# Fitting a minibinder to a four-helix bundle

How can a binder cover exposed leucines while accommodating the lysines, arginines and glutamate around them? Nonpolar side chains favor burial, whereas charged groups need water or a polar partner. This site, on a four-helix bundle protein from Chloroflexota, presents both kinds side by side.

Target sequence: MTNEDFTRMALWQKSQALALAVVRLVSALPRVRTAETIGNQLLRSAGSVPANIAEGYGRYSQAAYRSHLSIARGSLFETESWIDLLAQAEFIQEADKTALLNSCHEVGKLLTLRMKSLGEARQSYAREESGLYEVE

Starting minibinder, 76 residues: SDEEDEIKEMLKRIIKKVFGDDVPEKLIKLLILSGLDILFDYKYLKKYGDDDDDDDDEESLEEFFEKIIEAYKEDL

The predicted pose of the binder on its target:
């Protein structure tokens, strides 16, 4: 068991477990070109989630940390998209799709909460919104 | 640990205050996990800070968590 600070975080632990579940799913895919191509993309996006969480944790600035979490969130949505594509192509069982998407949704909630803790909930000024009066 | 258990109970109270009694247990667990992650970072930063213990520490933690949970609820 490592002593690295990021490995103690539930956010990282659950994202790593999701990535591992994806590794196992992709290893069981049919050995046809389309399944292999989609599987490779799914592996890349799923692995990027915990990797960006870990990288963000290593930053001293809250803004840099939050930026990496935003990248991780994007990779998570991409992971959901590839999982859905595999299911629609009938390369995976519906039960496997449901379990993985539930895992994605849990990680997504943890990401959202952590990003809010890093200050963006204060209506940080997106550049296009800073030029207009904010209504509600 | 005893301190962790006290924080969990505080988080449960805040979650119930913000969301009411109609909160799925799965969401409560996720909110607690997130709060513990956030607290670890807060205690880490406080451990290496010079004089932050003398400023305004207890109200800041509970109010901080409540603000995060309220913001999360409003985005749902």
């Amino acid at each position: 068991m490592t002593n690295e600070d990021f490995t103690r975080m539930a956010l990282w632990q659950k994202s790593q477990a999701l990535a591992l579940a994806v590794v196992r799913l992709v290893s069981a895919l049919p050995r046809v070109r389309t399944a292999e191509t989609i599987g490779n993309q799914l592996l890349r996006s799923a692995g990027s989630v915990p990797a960006n969480i870990a990288e963000g944790y290593g930053r001293y600035s809250q803004a840099a940390y939050r930026s990496h979490l935003s990248i991780a969130r994007g990779s998570l949505f991409e992971t959901e998209s590839w999982i859905d594509l595999l299911a629609q192509a009938e390369f995976i069982q519906e039960a496997d799709k449901t379990a993985l998407l539930n895992s994605c949704h849990e990680v997504g909630k943890l990401l959202t909460l952590r990003m809010k803790s890093l200050g963006e909930a204060r209506q940080s000024y997106a550049r296009e919104e800073s030029g207009l009066y904010e209504v509600e | 640990s005893d301190e962790e258990d006290e924080i969990k109970e505080m988080l449960k109270r805040i979650i119930k205050k913000v969301f009411g009694d109609d909160v799925p247990e799965k969401l409560i667990k996720l909110l607690i996990l997130s709060g513990l992650d956030i607290l670890f970072d807060y205690k880490y930063l406080k451990k290496y800070g010079d004089d932050d213990d003398d400023d305004d520490d207890e109200e800041s933690l509970e109010e901080f968590f409540e603000k995060i949970i309220e913001a999360y609820k409003e985005d749902l």

All structures and binding outcomes here are computed, not measured.

The starting binder meets the target through its second and third helices. Each variant makes two replacements in the current lead, the best design so far, which is initially the starting minibinder. Replacements always refer to the binder.

## 1. L30W/F40W

Q: If L30W/F40W is made, would you expect a stronger or weaker binder?

A: Much weaker, by prediction. In the lead, binder L30 rests against target E106, K109 and L110, and binder F40 against target D5 and R8. The variant cannot be placed reliably on the target. Tryptophan may be too bulky at either position, and the lead is unchanged.

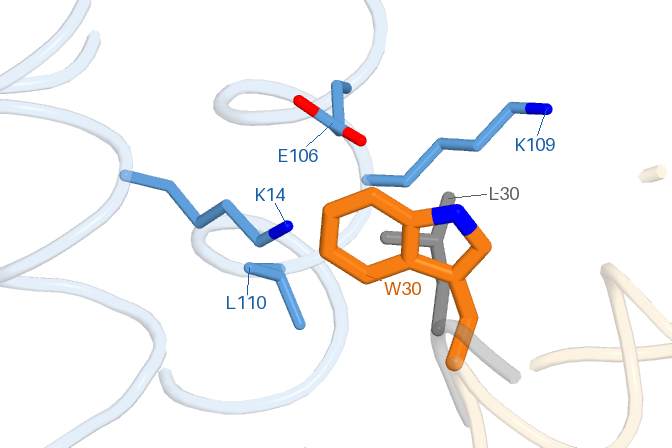
L30W is shown near target K14, E106, K109 and L110, with the old side chain gray, the new one orange and target residues blue. The close-ups each come from a single predicted structure, whose polar contacts are dashed; the description keeps to bonds found in a majority of the models.

## 2. S34I/D41Q

Q: Does S34I/D41Q sacrifice binding strength?

A: Yes, predicted strength falls sharply, so the lead stays. Binder I34 adds target L110 and R114 to serine's contact with L113. Binder Q41 meets target Y57 and Y65, but trades aspartate's salt bridge with R114 for a hydrogen bond. The binder shifts, losing contacts with target E106, T112 and S117. Crowding at 34 or the lost charge could be responsible.

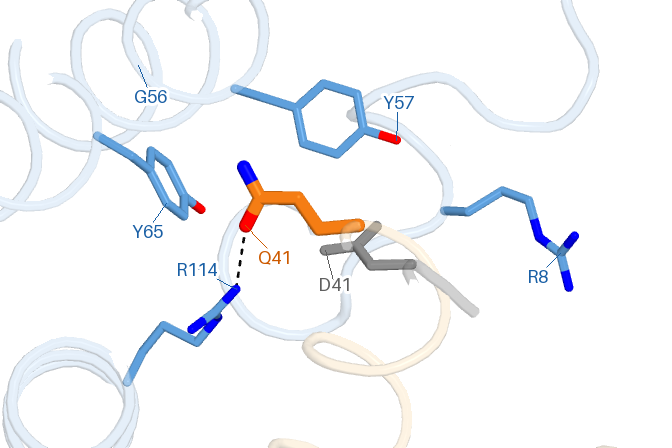
D41Q is shown with target Y57, Y65 and R114.

## 3. Y44H/Y48H

Q: Could Y44H/Y48H boost affinity for the target?

A: No, predicted binding stays about level, and neither replacement is kept. Neither binder tyrosine has a steady target partner, so there is probably little to lose. Binder H44 gains contact with target Y60, while binder H48 remains unengaged.

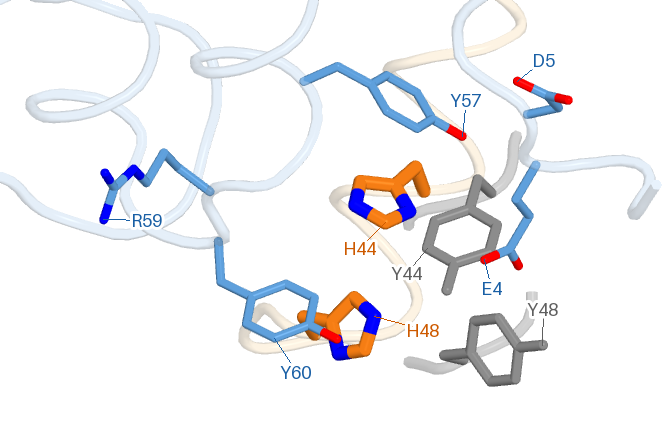
Y44H/Y48H is shown with target Y57, R59 and Y60.

## 4. S34A/Y72I

Q: How does S34A/Y72I change binding?

A: It severely erodes predicted binding and is dropped. In the lead, binder S34 touches target L113, and binder Y72 spans target K109, T112, L113 and K116. Isoleucine may be unable to cover that patch, but the variant gives no dependable bound structure in which to check.

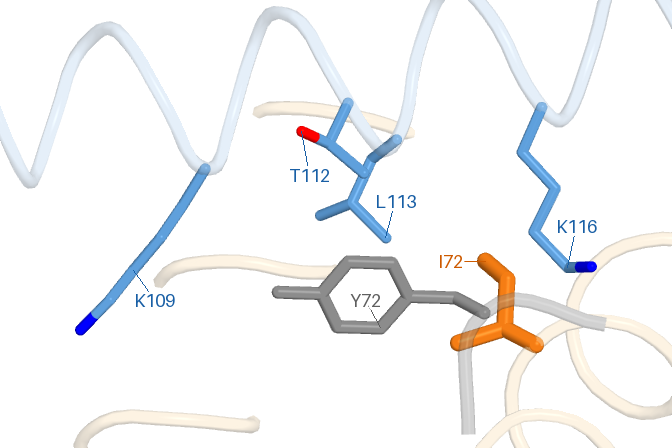
Y72I is shown with target K109, T112, L113 and K116.

## 5. L30F/L33D

Q: What is the verdict on L30F/L33D: tighter, looser or the same?

A: Far looser, as modelled, so the lead holds. Binder L30 originally lies on target E106, K109 and L110, and binder L33 on target A10. The variant's placement is too uncertain to assign contacts. A rigid ring may fit poorly at 30, or a carboxylate may be costly beside the target's nonpolar alanine.

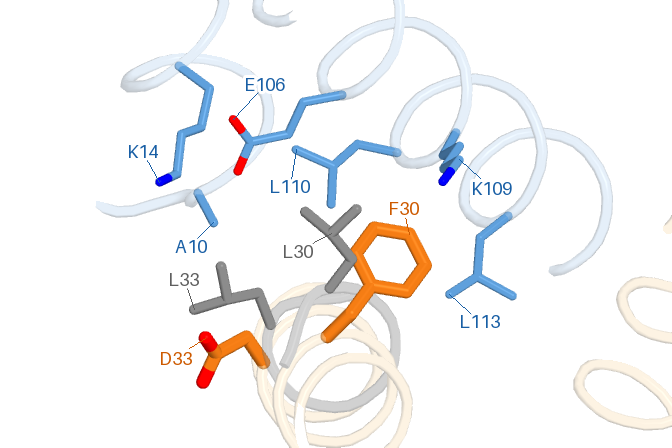
L30F/L33D is shown with target A10, E106, K109 and L110.

## 6. K26E/L27E

Q: Is K26E/L27E predicted to improve on the current lead?

A: Yes, it is a predicted improvement and becomes the current lead. Binder K26 pairs with target E106, a salt bridge that its replacement gives up. Binder position 27, previously without a steady partner, now forms one with target K109, and the binder repositions. Added negative charge plausibly suits this lysine-rich surface, though the two contributions cannot be separated.

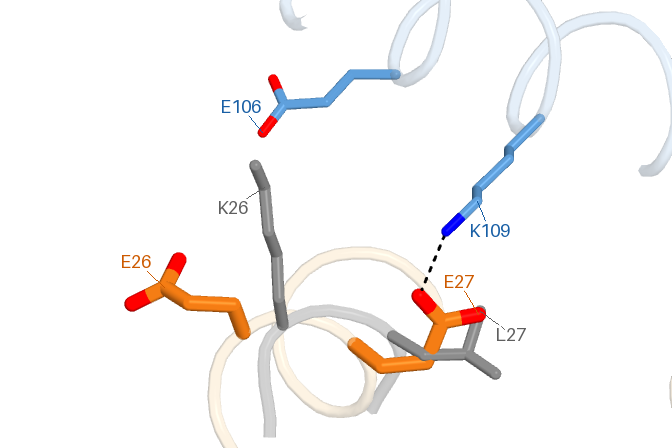
K26E/L27E is shown with target E106 and K109.

## 7. L30A/L45V

Q: Would you call L30A/L45V a stronger or weaker binder?

A: Much weaker in the prediction, and it is set aside. Binder A30 keeps target K109 but loses E106 and L110. Binder V45 loses leucine's glancing contact with target Q62 and R114. The binder also moves, bringing its K29 near the like-charged target K14. Alanine may simply be too short to fill leucine's place.

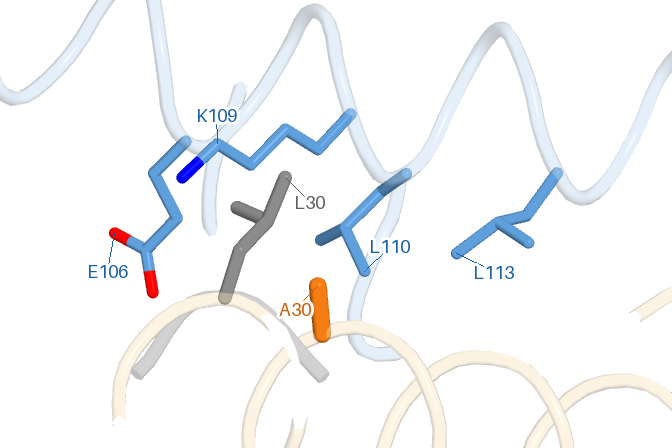
L30A is shown with target E106, K109 and L110.

## 8. Y44H/L45F

Q: Does Y44H/L45F give up binding strength?

A: No, computed strength is roughly preserved, and the lead stays. Binder position 44 has no lasting contact before or after. Binder F45 settles against target Q62, which leucine only grazes, while binder Y72 loses target K116. These changes may offset each other.

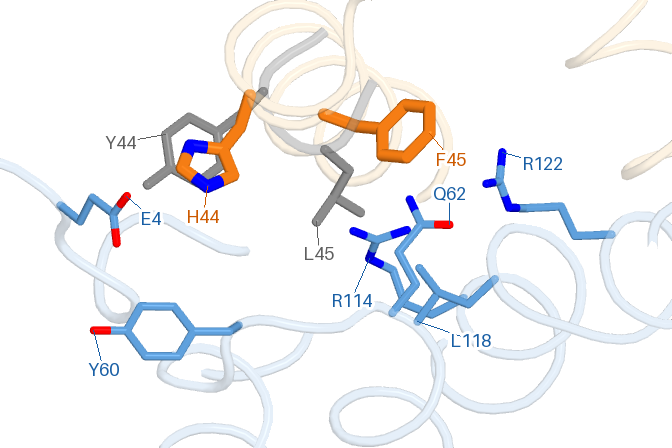
Y44H/L45F is shown with target Y60, Q62 and R114.

## 9. L45Y/D75E

Q: Could L45Y/D75E raise affinity?

A: No, expected affinity stays about level, so neither replacement carries forward. Binder position 45 exchanges faint contacts with target Q62 and R114 for one with Y125. Binder E75 keeps the salt bridge to target K116 and also leans against it. As the binder shifts, its L30 gains target K14 and its Y72 loses target K116.

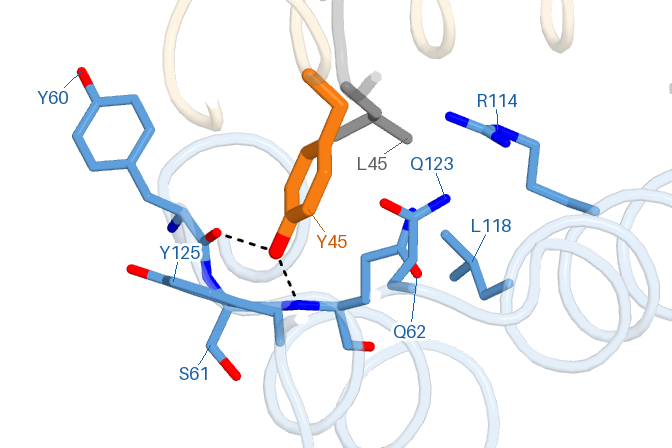
L45Y is shown with target Q62, R114 and Y125.

## 10. L30M/F64A

Q: Briefly, what does L30M/F64A do to binding?

A: It erodes modelled binding and is not kept. Binder M30 retains target K109 and L110 but swaps E106 for L113. Binder A64 loses phenylalanine's contact with target S117. The shifted binder gains contacts with target M9 and Y57, while its Y72 leaves target K109. Methionine's flexibility or the missing ring could explain the decline.

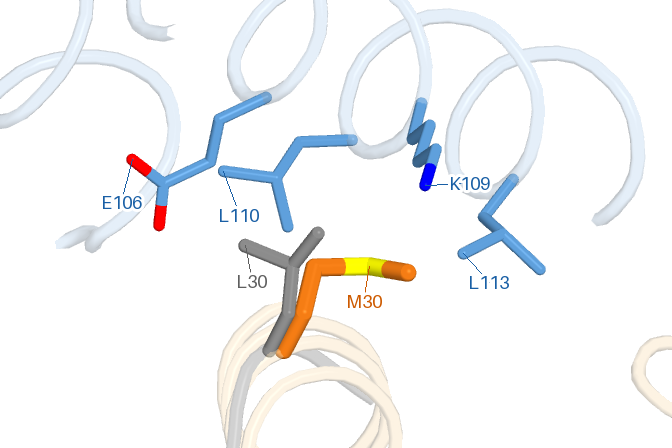
L30M is shown with target E106, K109, L110 and L113.

## 11. L30T/A71M

Q: Is binding with L30T/A71M tighter, looser or the same?

A: Looser, by computation, and the lead stands. Binder T30 still touches target E106, K109 and L110, and binder M71, like alanine, touches target K116. The binder shifts, and its I68 also reaches that lysine. These contacts do not explain the loss, though threonine's polarity or methionine's bulk might.

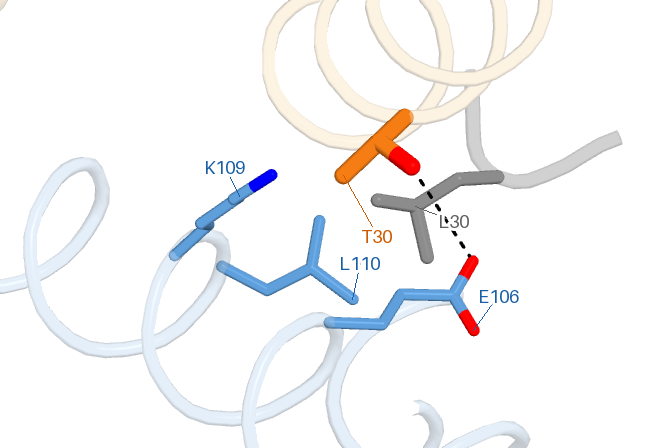
L30T is shown with target E106, K109 and L110.

## 12. L30F/L45Y

Q: Would L30F/L45Y be an improvement on the current lead?

A: No, it is predicted to be a large step backward and is discarded. Binder F30 holds target E106 but loses K109 and L110, and binder Y72 also loses target K109. Binder Y45 makes fuller contact with target Q62, and binder D41 gains target Y65. Since L45Y is tolerated in variant 9, the ring at 30 is the likelier problem.

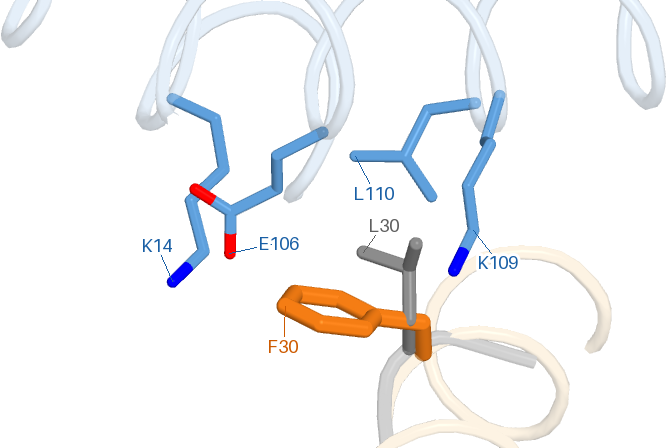
L30F is shown with target K14, E106, K109 and L110.

## 13. S34M/I38V

Q: If S34M/I38V is made, is the binder stronger or weaker?

A: Much weaker, as predicted, so the lead remains. Binder M34 touches target L113, as serine does. Binder V38 keeps target R114 but loses isoleucine's contacts with L113 and S117. The binder moves, and its Y72 loses target K109 and K116. Enlarging one side chain while shrinking another a helical turn away may spoil the fit.

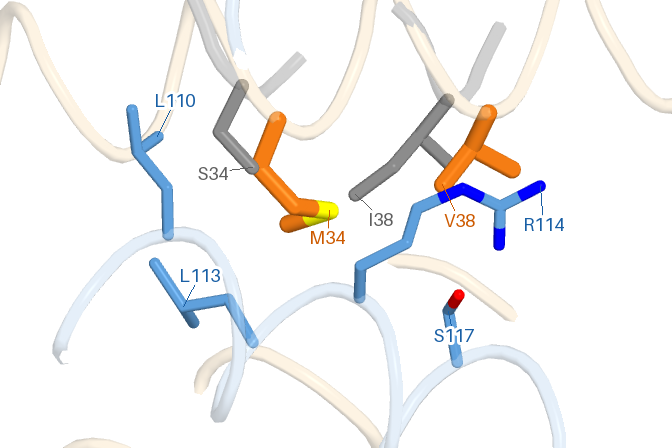
S34M/I38V is shown with target L113, R114 and S117.

## 14. A71K/Y72I

Q: Does A71K/Y72I sacrifice binding strength?

A: Yes, much predicted strength is lost, and the pair is dropped. Binder position 71 moves from target K116 to G119. Binder I72 keeps target L113 and K116 but misses K109 and T112. The shifted binder also loses packing against target E106 and R114. Reduced coverage or added positive charge near target lysines may be the cause.

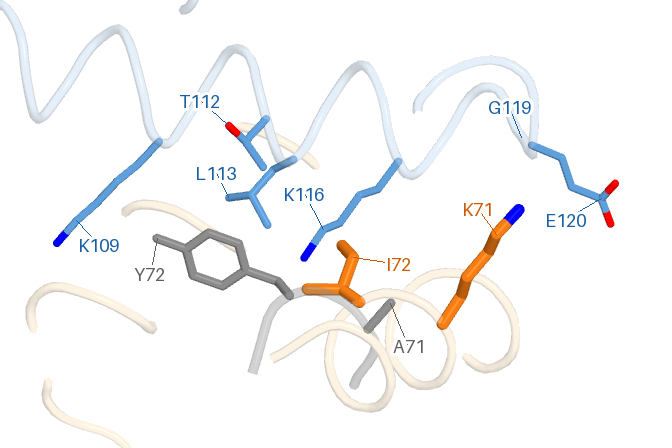
A71K/Y72I is shown with target K109, T112, L113, K116 and G119.

## 15. L45Q/I68V

Q: Could L45Q/I68V strengthen the binder's hold?

A: No, modelled binding is about level, leaving the lead in place. Binder Q45 sheds only marginal contacts with target Q62 and R114. Binder V68 keeps target S117. After a shift, target K116 lies against binder V68 and D75 instead of Y72, which suggests that packing is redistributed at little cost.

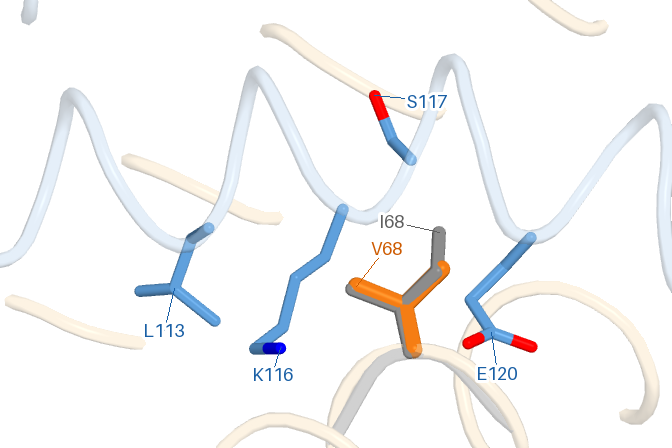
I68V is shown with target K116 and S117, with the old binder overlaid on the new pose.

## 16. L33V/Y72E

Q: In short, how does L33V/Y72E affect binding?

A: It greatly erodes computed binding and is not adopted. Binder L33 sits against target A10, whereas valine only brushes A10, K14 and L110. Binder E72 retains target L113 and forms a salt bridge with K116, but loses K109 and T112. The new charge pair apparently cannot repay the packing lost across both positions.

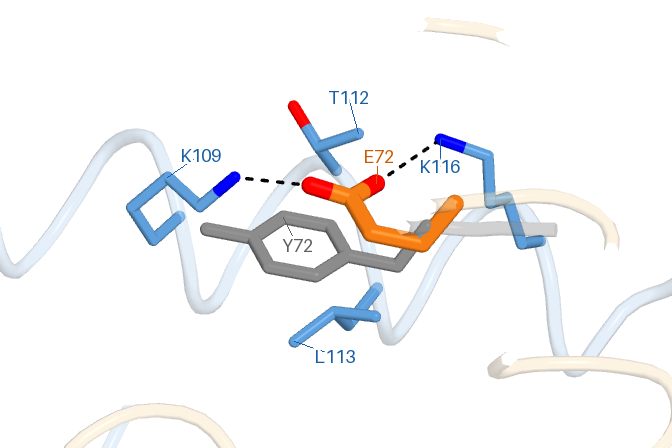
Y72E is shown with target K109, T112, L113 and K116.

## 17. L30V/D75E

Q: What is your verdict on L30V/D75E: tighter, looser or the same?

A: About the same, by prediction, so the lead is retained. Binder V30 loses target E106 but keeps K109 and L110. Binder E75 adds packing to the salt bridge with target K116. A shift pairs binder K29 with target E106, though close to the positive target K14. Valine may preserve enough of leucine's branched, nonpolar character in this setting.

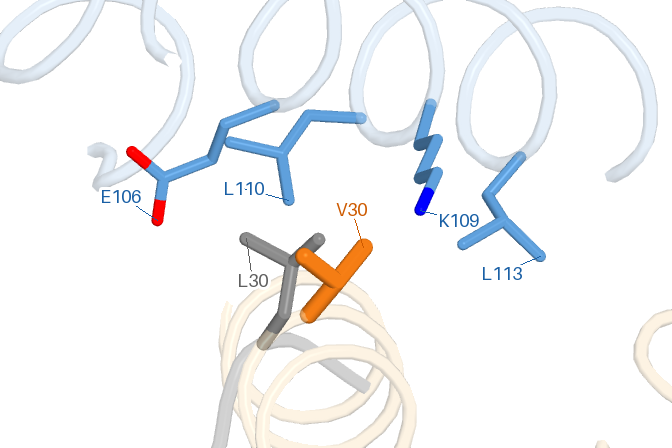
L30V is shown with target E106, K109 and L110.

## 18. L45I/Y72F

Q: Is L45I/Y72F expected to improve on the current lead?

A: No, it is a predicted step backward and is not kept. Binder F72 touches the same target residues as tyrosine, and binder I45 meets target Q62 more fully than leucine does. The binder shifts, and its D75 rests against target K116. The contacts leave the loss unexplained, although tyrosine's hydroxyl may suit these polar surroundings.

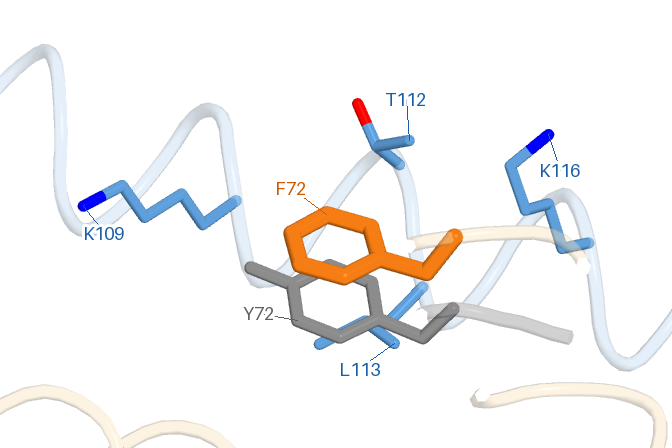
Y72F is shown with target K109, T112, L113 and K116.

## 19. E9K/Y42K

Q: Would you expect E9K/Y42K to give a stronger or weaker binder?

A: Stronger, by prediction, and it becomes the current lead. Binder positions 9, in the first helix, and 42, in the second, have no steady target contact before or after, so direct contacts cannot explain the gain. The binder does reposition, perhaps through changes in its own packing or charge balance.

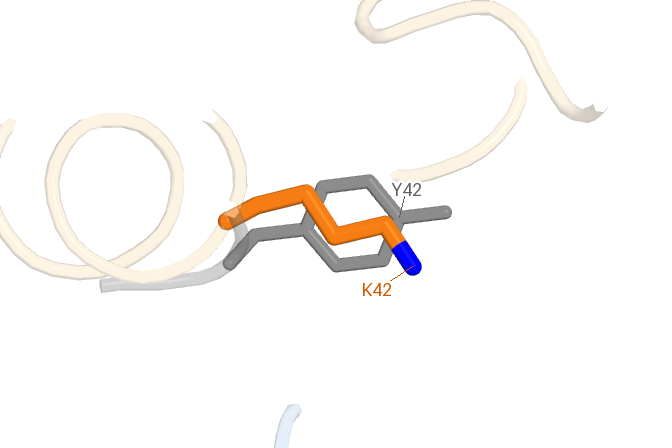
Y42K is shown, with no target residue near enough to draw.

## What this target wants

The best design overall carries E9K/K26E/L27E/Y42K. It is predicted to bind better than the start, and its interface is modelled with confidence.

Final sequence: SDEEDEIKKMLKRIIKKVFGDDVPEEEIKLLILSGLDILFDKKYLKKYGDDDDDDDDEESLEEFFEKIIEAYKEDL

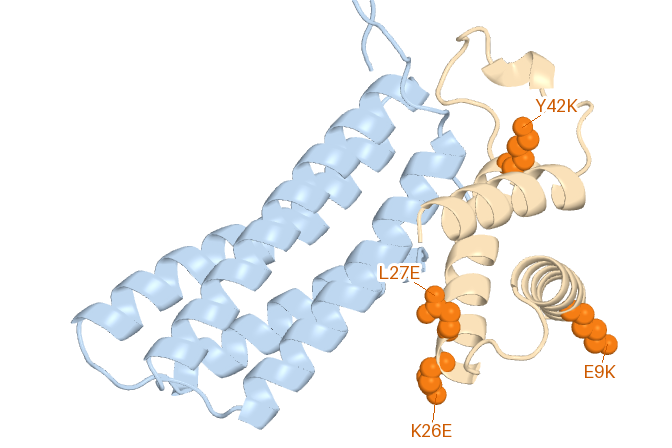
The final complex is shown with the target pale blue, the binder pale orange and the side chains that differ from the start as orange spheres.

The predictions favor a second helix that lays binder L30, L31, L33 and S34 across target A10, L110 and L113. Position 30 appears to want a medium-sized, branched hydrocarbon: valine is tolerated alongside D75E, while variants with alanine, threonine, methionine or an aromatic ring all fall behind. Serine remains the supported choice at 34.

Further along, the predictions favor binder I38, F64 and I68 around target S117, with valine tolerated at 68, and binder Y72 spread over target T112, L113 and K116. Every variant lacking that tyrosine fares worse, though each also carries a second replacement.

Around this core, the favored design matches target bases with binder acids: E27 with target K109, D41 with target R114, and aspartate or glutamate at 75 with target K116. Binder D37 hydrogen-bonds to the backbone of target A10 and L11. Binder positions 44, 45 and 48 appear more permissive, although in the final complex L45 meets target N3 and Y48 meets target Y60 and Y65. Away from the interface, binder K9 and K42 are favored as a pair.

The predictions therefore favor preserving the central fit and adjusting charge around it, while avoiding large size changes or new charges in the packed core.